Biochemist: A phenylalanine on a loop near the end of the target chain stands out, with several binder side chains gathered around it. The target is an Lrp/AsnC family transcriptional regulator from a Bacillota bacterium, possibly just one domain of it.

The target sequence is: MGLRAYFLLKVKSETGRDDLRNGVLELEEIPDVDYVEPVAGAFDLVVMTETPSSLEEITAKIAGLPWVDNFTTLRVVDLFDRQTPYPGEGA

The starting minibinder, 67 residues long, is: SRREMIEMLRRRKRGGLVTEVGDDIVVDIPAEDENGELMFLNLVFRDGVIYAWVEPYEEWRRRVAAQ

Backbone model:
């Protein structure tokens, strides 16, 4: 059970499609990255991560990527009890 | 298949709500920003493209209640 977080990345405007593909591969090589999705809208990439106890190390790795312009970090919370294992139903 | 994709999304988007709205698959993931404010990460799967945005919890709550 780790700390789950999403990093919502904007890439620098000069990033081409091949550079973006290479960026996705680079992100996927970072330990604790579960998946990376190219997206449309307010962000360019969505990066899902799971770390043992802190986001500090993975945040620094992402911030150090020269092709990343900026990012927003969201820590996932368990709002919907029905999506957790049966705490009140199972025996 | 669409059902298989929905089931996969539910496994990968743990803690989120996966719903169908017309032809779209909508994933709403509750989260906190760096200030501890409750937010939703919203993902819409439409025509092979994933659209992503973030909104405060209260905006999400009002939008869902109006549906």
């Amino acid at each position: 059970m780790g700390l789950r977080a999403y990093f919502l990345l904007k890439v620098k405007s000069e990033t081409g499609r091949d550079d973006l593909r290479n960026g996705v591969l680079e992100l996927e090589e970072i330990p604790d990255v579960d998946y990376v999705e190219p997206v449309a809208g307010a962000f360019d990439l969505v990066v899902m991560t799971e770390t043992p106890s802190s986001l500090e190390e993975i945040t620094a790795k992402i911030a150090g990527l020269p092709w990343v312009d900026n990012f927003t970090t969201l820590r996932v919370v368990d709002l919907f009890d029905r999506q957790t294992p049966y705490p009140g139903e199972g025996a | 298949s669409r059902r298989e994709m929905i089931e996969m999304l539910r496994r990968r988007k743990r803690g989120g709500l996966v719903t169908e709205v017309g032809d779209d698959i909508v994933v709403d993931i509750p989260a906190e920003d760096e200030n501890g404010e409750l937010m939703f990460l919203n993902l819409v799967f439409r025509d092979g493209v994933i659209y992503a945005w973030v909104e405060p919890y209260e905006e999400w709550r009002r939008r869902v209640a109006a549906q």

Structural biologist: That is the target's Phe80. Nearby, the binder pairs its backbone with target Arg75 and Val77, and farther off with Ala40 and Ala42. These structures and every change in binding are computed, and none is confirmed by measurement. Each variant is compared with the parent, the best design so far.

Biochemist: Take binder Lys13 to Arg with Ile50 to Phe. Lys13, in a loop, hydrogen bonds to target Tyr35; Ile50, on a strand, lies against target Glu37 and Val39. Does the pair help, hurt or make no difference?

Structural biologist: It is predicted to make no real difference, so the parent stays. Arg13 has no lasting contact, while Phe50 keeps the isoleucine's packing and its backbone bond to target Ala40.

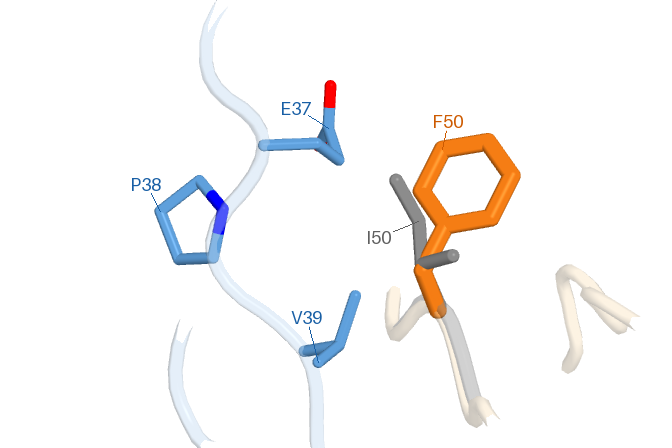
Ile50 to Phe beside target Glu37, Pro38 and Val39, with the old side chain gray, the new one orange and target residues blue. In every panel, a dashed line is a polar contact in that particular model; the text follows the consensus of the predictions, so the two can differ.

Biochemist: Binder Asp28, on the second strand, only grazes target Phe80. Is binding weaker or stronger with Asp28 to Ser?

Structural biologist: Neither, by prediction. Serine makes no stable contact, and the binder's Pro30 and Ala52 lose their links to target Val77 and Ala42 at no evident cost.

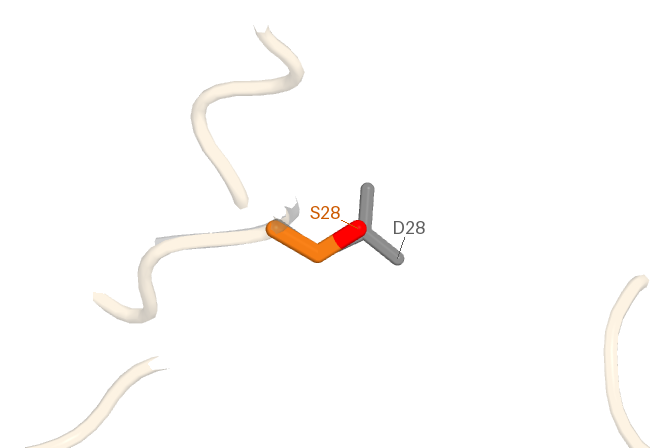
Asp28 to Ser, with no target residue near enough to draw.

Biochemist: Is Lys13 to Tyr, replacing the lysine bonded to target Tyr35, predicted to give a better binder?

Structural biologist: Yes, predicted better, and it becomes the parent. Tyr13 rests against target Tyr6 and Tyr35, while binder Arg12 gains a backbone hydrogen bond to Tyr35 and a salt bridge to target Glu37. A ring probably suits this aromatic patch better than a flexible, charged chain.

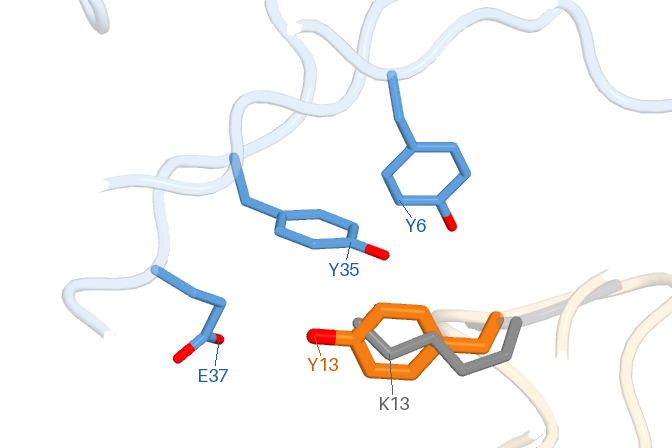
Lys13 to Tyr among target Tyr6, Tyr35 and Glu37.

Biochemist: The binder's loop residue Gly16 brushes target Phe80, and its strand residue Ile29 sits on target Tyr6 and Val76. Do Gly16 to Tyr and Ile29 to Met tighten or loosen binding?

Structural biologist: They loosen it greatly in the prediction. Tyr16 only skims the target, and Met29 keeps Tyr6 but loses Val76. Binder Arg12, Tyr13 and Arg14 all lose contacts too, suggesting a disturbed loop, though either substitution could be responsible.

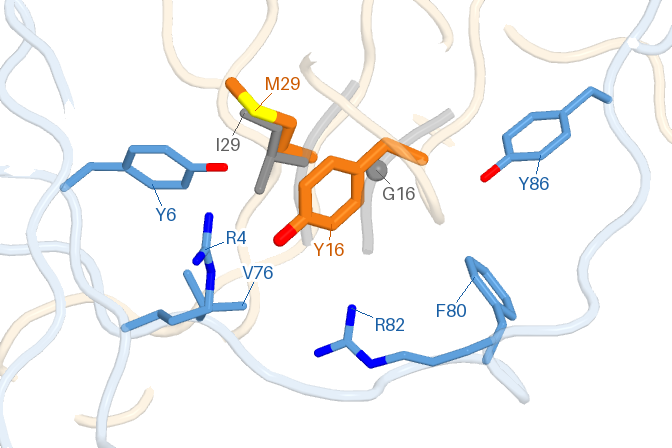
Gly16 to Tyr and Ile29 to Met near target Arg4, Tyr6, Val76 and Phe80.

Biochemist: Binder Arg14 forms a salt bridge with target Glu50 but lies near the like-charged Arg4, and Ala31, on the second strand, touches target Leu74. Could Arg14 to Gln with Ala31 to Arg boost binding?

Structural biologist: No, predicted binding falls sharply. Gln14 makes no firm contact. Arg31 hydrogen bonds to target Tyr6 and lies along Leu74, Arg75 and Val76, but binder Ile29 loses its packing and Pro30 its backbone bond to target Val77. The long arginine may pry the paired strands apart, although it isn't tested alone.

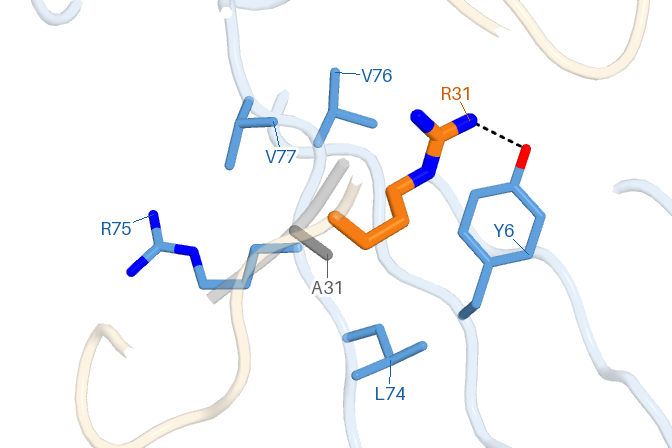
Ala31 to Arg against target Tyr6, Leu74, Arg75 and Val76.

Biochemist: Binder Gly15, in the loop, scarcely reaches target Phe80. Does Gly15 to His give the target a stronger partner?

Structural biologist: No, an equivalent one in the model. His15 meets target Val76 and binder Tyr13 gains a hydrogen bond to Tyr35, but binder Arg12 loses its own bond there and Arg14 its salt bridge. The changes may cancel.

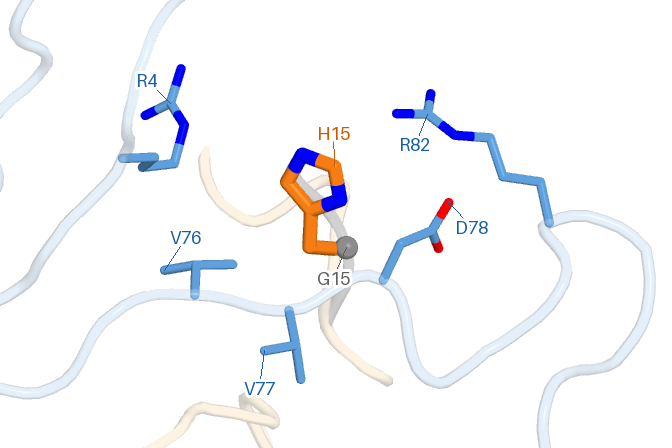
Gly15 to His near target Arg4, Val76 and Arg82.

Biochemist: Binder Arg10, in the first helix, has no regular contact, and Gly16 grazes target Phe80. How do Arg10 to Met and Gly16 to Trp rate?

Structural biologist: They are predicted to hurt badly. Met10 hardly meets the target. Trp16 lies on target Asp78 and Arg82, while binder Trp60 comes off Phe80. Both variants with a large ring at 16 fare very poorly, so the loop may need glycine's small size or flexibility, though each carries another substitution.

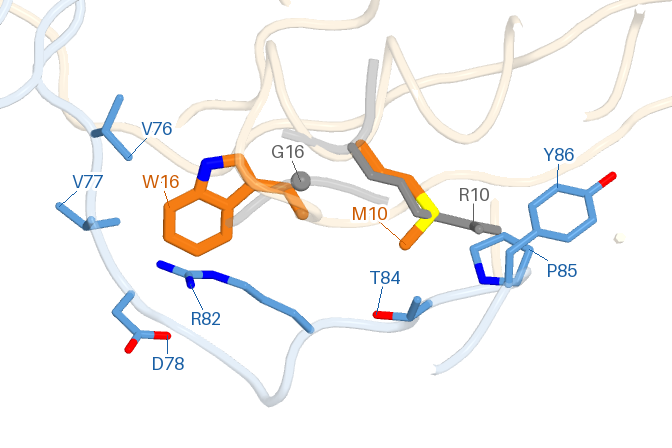
Gly16 to Trp and Arg10 to Met near target Asp78, Arg82, Thr84 and Tyr86.

Biochemist: On the binder's strands, Phe40 contacts target Leu79 and Phe80, and Trp53 lightly touches target Ala42 and Phe43. Weaker or stronger with Phe40 to Met and Trp53 to Phe?

Structural biologist: Stronger, by prediction, and this is the new parent. Met40 keeps only Phe80, and Phe53 just brushes Phe43. The contacts don't explain the gain, and neither substitution can take the credit alone.

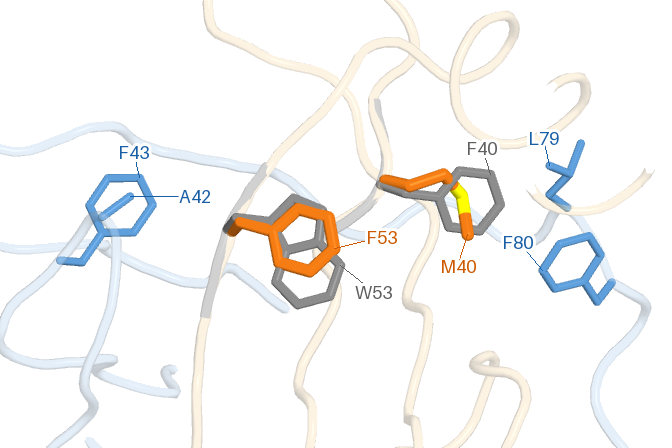
Phe40 to Met and Trp53 to Phe near target Ala42, Phe43, Leu79 and Phe80.

Biochemist: Binder Arg12, in the first helix, holds target Tyr35 and Glu37, while Ile50 covers Glu37 and Val39. Is the variant with Arg12 to Tyr and Ile50 to His the better binder?

Structural biologist: No, predicted worse. Tyr12 gives up the arginine's contacts, salt bridge included. His50 hydrogen bonds to target Glu37 but leaves Val39, and binder Ala52 loses its bond to target Ala42. One new polar bond seemingly can't repay the lost charge pairing and nonpolar packing.

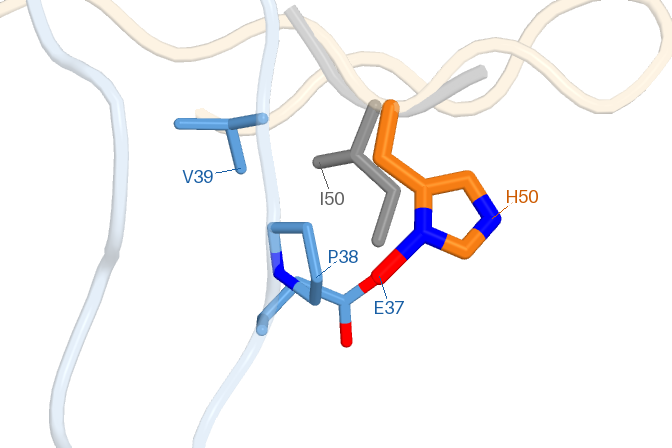
Ile50 to His beside target Glu37, Pro38 and Val39.

Biochemist: Binder Gly15 skims target Phe80 and Arg82, and Ile29 sits on Tyr6 and Val76. Is binding tightened or loosened by Gly15 to His with Ile29 to Trp?

Structural biologist: Loosened, going by the model. His15 hydrogen bonds to target Arg4 and Trp29 to Tyr6, but position 29 loses Val76, binder Tyr13 shifts off Tyr6, and Met40 leaves target Phe80. His15 alone is neutral in an earlier parent, so the bulky tryptophan is the likelier cause.

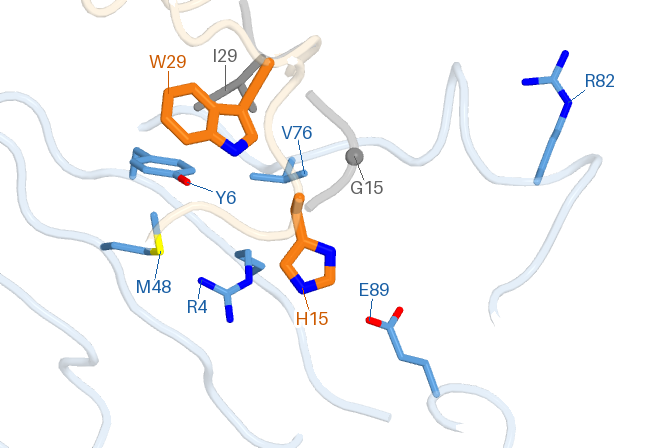
Ile29 to Trp and Gly15 to His near target Arg4, Tyr6, Met48 and Val76.

Biochemist: Binder Val54, on the fourth strand, nestles against target Phe43 and Leu74. Could Val54 to Phe improve binding?

Structural biologist: No, it is expected to stay level. The ring also reaches target Leu8 and Thr72, but binder Ala52 loses its backbone bond to Ala42. There seems to be room here, without a net reward for filling it.

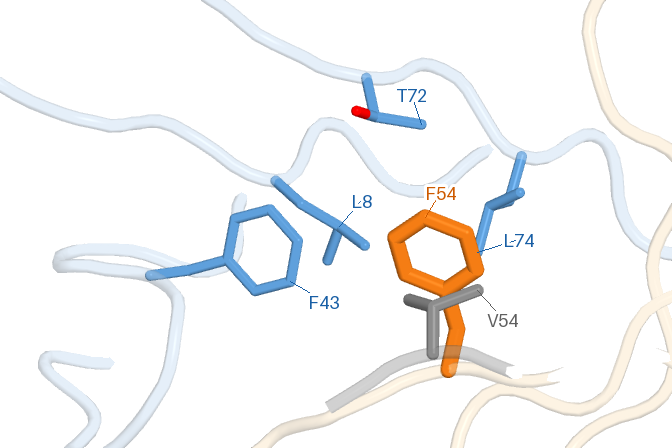
Val54 to Phe among target Leu8, Phe43, Thr72 and Leu74.

Biochemist: Binder Tyr13 lies on target Tyr6 and Tyr35. Glu32, on the second strand, has a backbone bond and a salt bridge to target Arg75, and touches Val77. Do Tyr13 to Phe and Glu32 to Lys make a stronger partner?

Structural biologist: No, a comparable one is predicted. Phe13 keeps only Tyr6, and binder Arg12 loses its bond to Tyr35. Lys32 retains the backbone bond and Val77 contact, so the salt bridge looks dispensable despite the charge reversal.

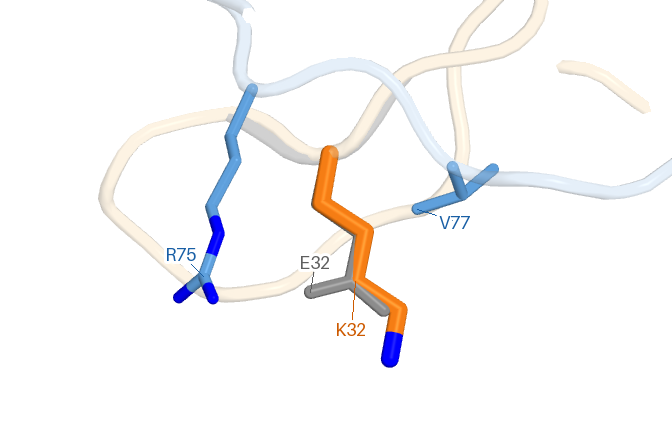
Glu32 to Lys beside target Arg75 and Val77.

Biochemist: Binder Met5, in the first helix, has no settled contact with the target. Does Met5 to Phe help or hurt?

Structural biologist: The prediction is neutral. Phe5 makes no lasting contact either, which probably explains it.

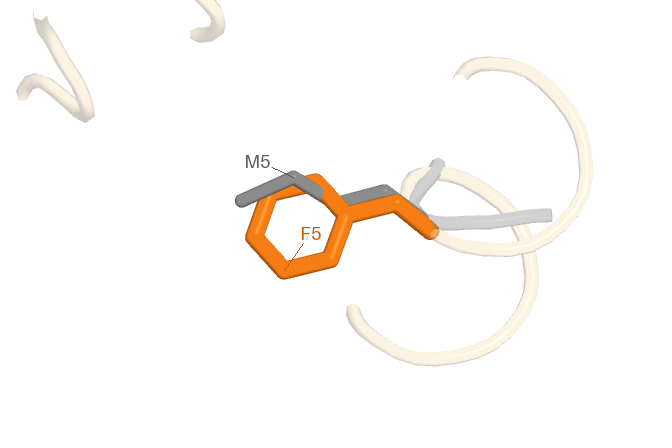
Met5 to Phe, with no target residue close enough to show.

Biochemist: What about Glu32 to Asp, shortening the side chain that pairs with target Arg75: weaker or stronger?

Structural biologist: Neither, as computed. The salt bridge goes, as does binder Arg12's bond to target Tyr35, but the backbone bond and Val77 contact remain. Those appear to matter more than the charge.

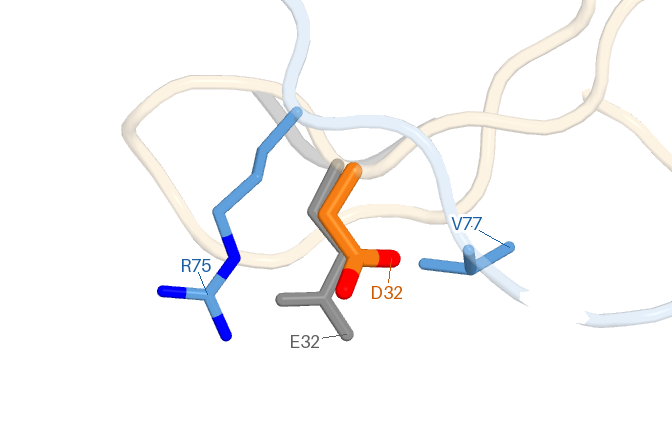
Glu32 to Asp beside target Arg75 and Val77.

Biochemist: Binder Leu17, on the first strand, leans on target Phe80, and Glu32 pairs with Arg75. Does Leu17 to Ile with Glu32 to Asp give a better binder?

Structural biologist: No, predicted comparable. Asp32 behaves as before. Ile17, Pro30 and Met40 of the binder all lose Phe80, while Tyr13 gains a hydrogen bond to target Glu37. That cluster can apparently thin out with little penalty.

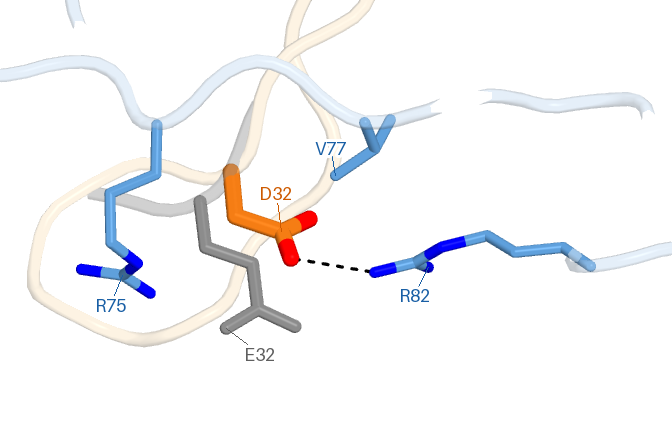
Glu32 to Asp near target Arg75, Val77 and Arg82.

Biochemist: Binder Tyr51, on the fourth strand, covers target Ala40, and Glu32 has its Arg75 salt bridge. Do Glu32 to Lys and Tyr51 to Arg tighten or loosen binding?

Structural biologist: Seemingly neither, in the model. Lys32 again keeps the backbone bond and Val77, and Arg51 merely skims target Ala40 and Gly41. The tyrosine's packing probably contributes little.

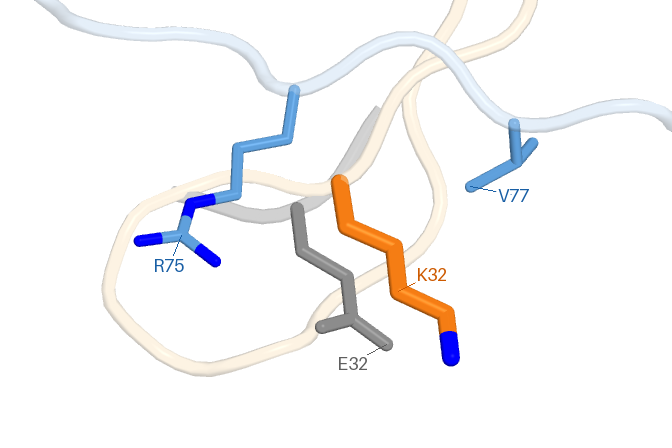
Glu32 to Lys next to target Arg75 and Val77.

Biochemist: Binder Ile29 spans target Tyr6 and Val76, and Glu32 engages Arg75 and Val77. Could Ile29 to Phe with Glu32 to Ala boost binding?

Structural biologist: No, the prediction is weaker binding. Phe29 keeps only Tyr6, Ala32 keeps only the backbone bond, and binder Tyr13 moves from target Tyr6 toward Glu37. Every replacement of Ile29 loses Val76 and fares worse, suggesting that isoleucine's branched shape fits best, though none is tested alone.

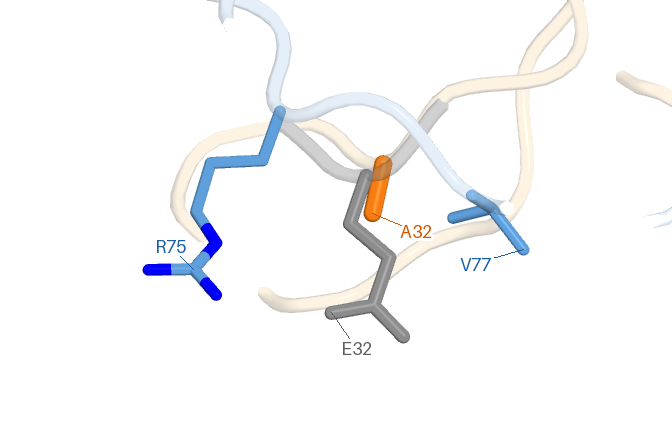
Glu32 to Ala beside target Arg75 and Val77.

Biochemist: In this parent, binder Arg14 sits near the like-charged target Arg82, and Tyr51 covers Ala40. Do Arg14 to Pro and Tyr51 to Asn give the target a stronger partner?

Structural biologist: No, an equivalent one by prediction. Pro14 rests on target Arg4, Asn51 only brushes Ala40 and Gly41, and binder Tyr13 gains a bond to target Glu37. Neither original side chain seems essential.

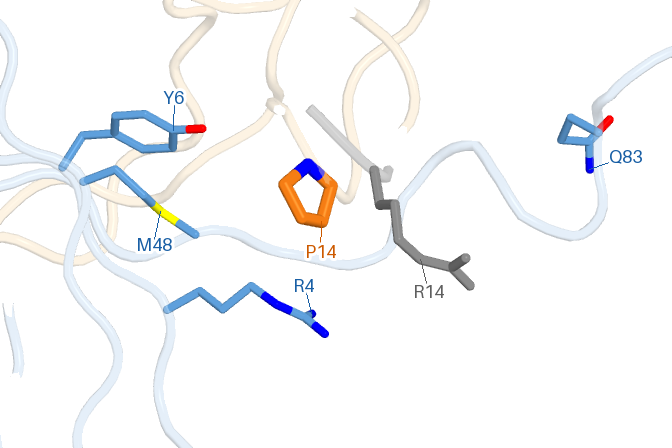
Arg14 to Pro near target Arg4, Tyr6, Met48 and Gln83.

Biochemist: Which design comes out best overall?

Structural biologist: The one carrying Lys13 to Tyr, Phe40 to Met and Trp53 to Phe. It is predicted to bind far better than the start, with a confidently modelled interface.

Its sequence is: SRREMIEMLRRRYRGGLVTEVGDDIVVDIPAEDENGELMMLNLVFRDGVIYAFVEPYEEWRRRVAAQ

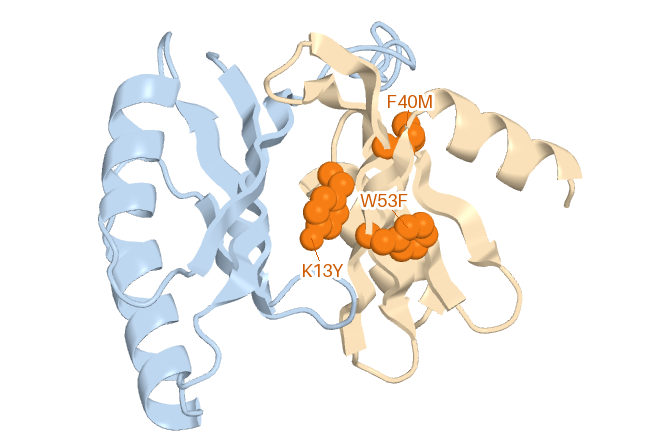
The final complex, with the target pale blue, the binder pale orange and side chains that differ from the start as orange spheres.

Biochemist: So what does this target want from a binder?

Structural biologist: The predictions favor backbone pairing at two sites: binder Pro30 and Glu32 with target Val77 and Arg75, and binder Ile50 and Ala52 with target Ala40 and Ala42. They favor an aromatic ring at 13 against target Tyr6, with Arg12 beside it reaching Glu37. Nonpolar side chains carry much of the rest: isoleucine at 29 across target Tyr6 and Val76, a small residue at 31 by Leu74, and hydrophobic ones at 50 over Val39 and at 54 by Phe43. Binder Leu17, Pro30, Met40 and Trp60 surround target Phe80, with Met40 and Phe53 favored as a pair.

Positions 5, 28 and 51 look tolerant, as does the charge at 32. The things to avoid, all inferred from paired substitutions, are large rings at 16, replacements for Ile29, a long side chain at 31, and giving up Arg12 along with the nonpolar residue at 50.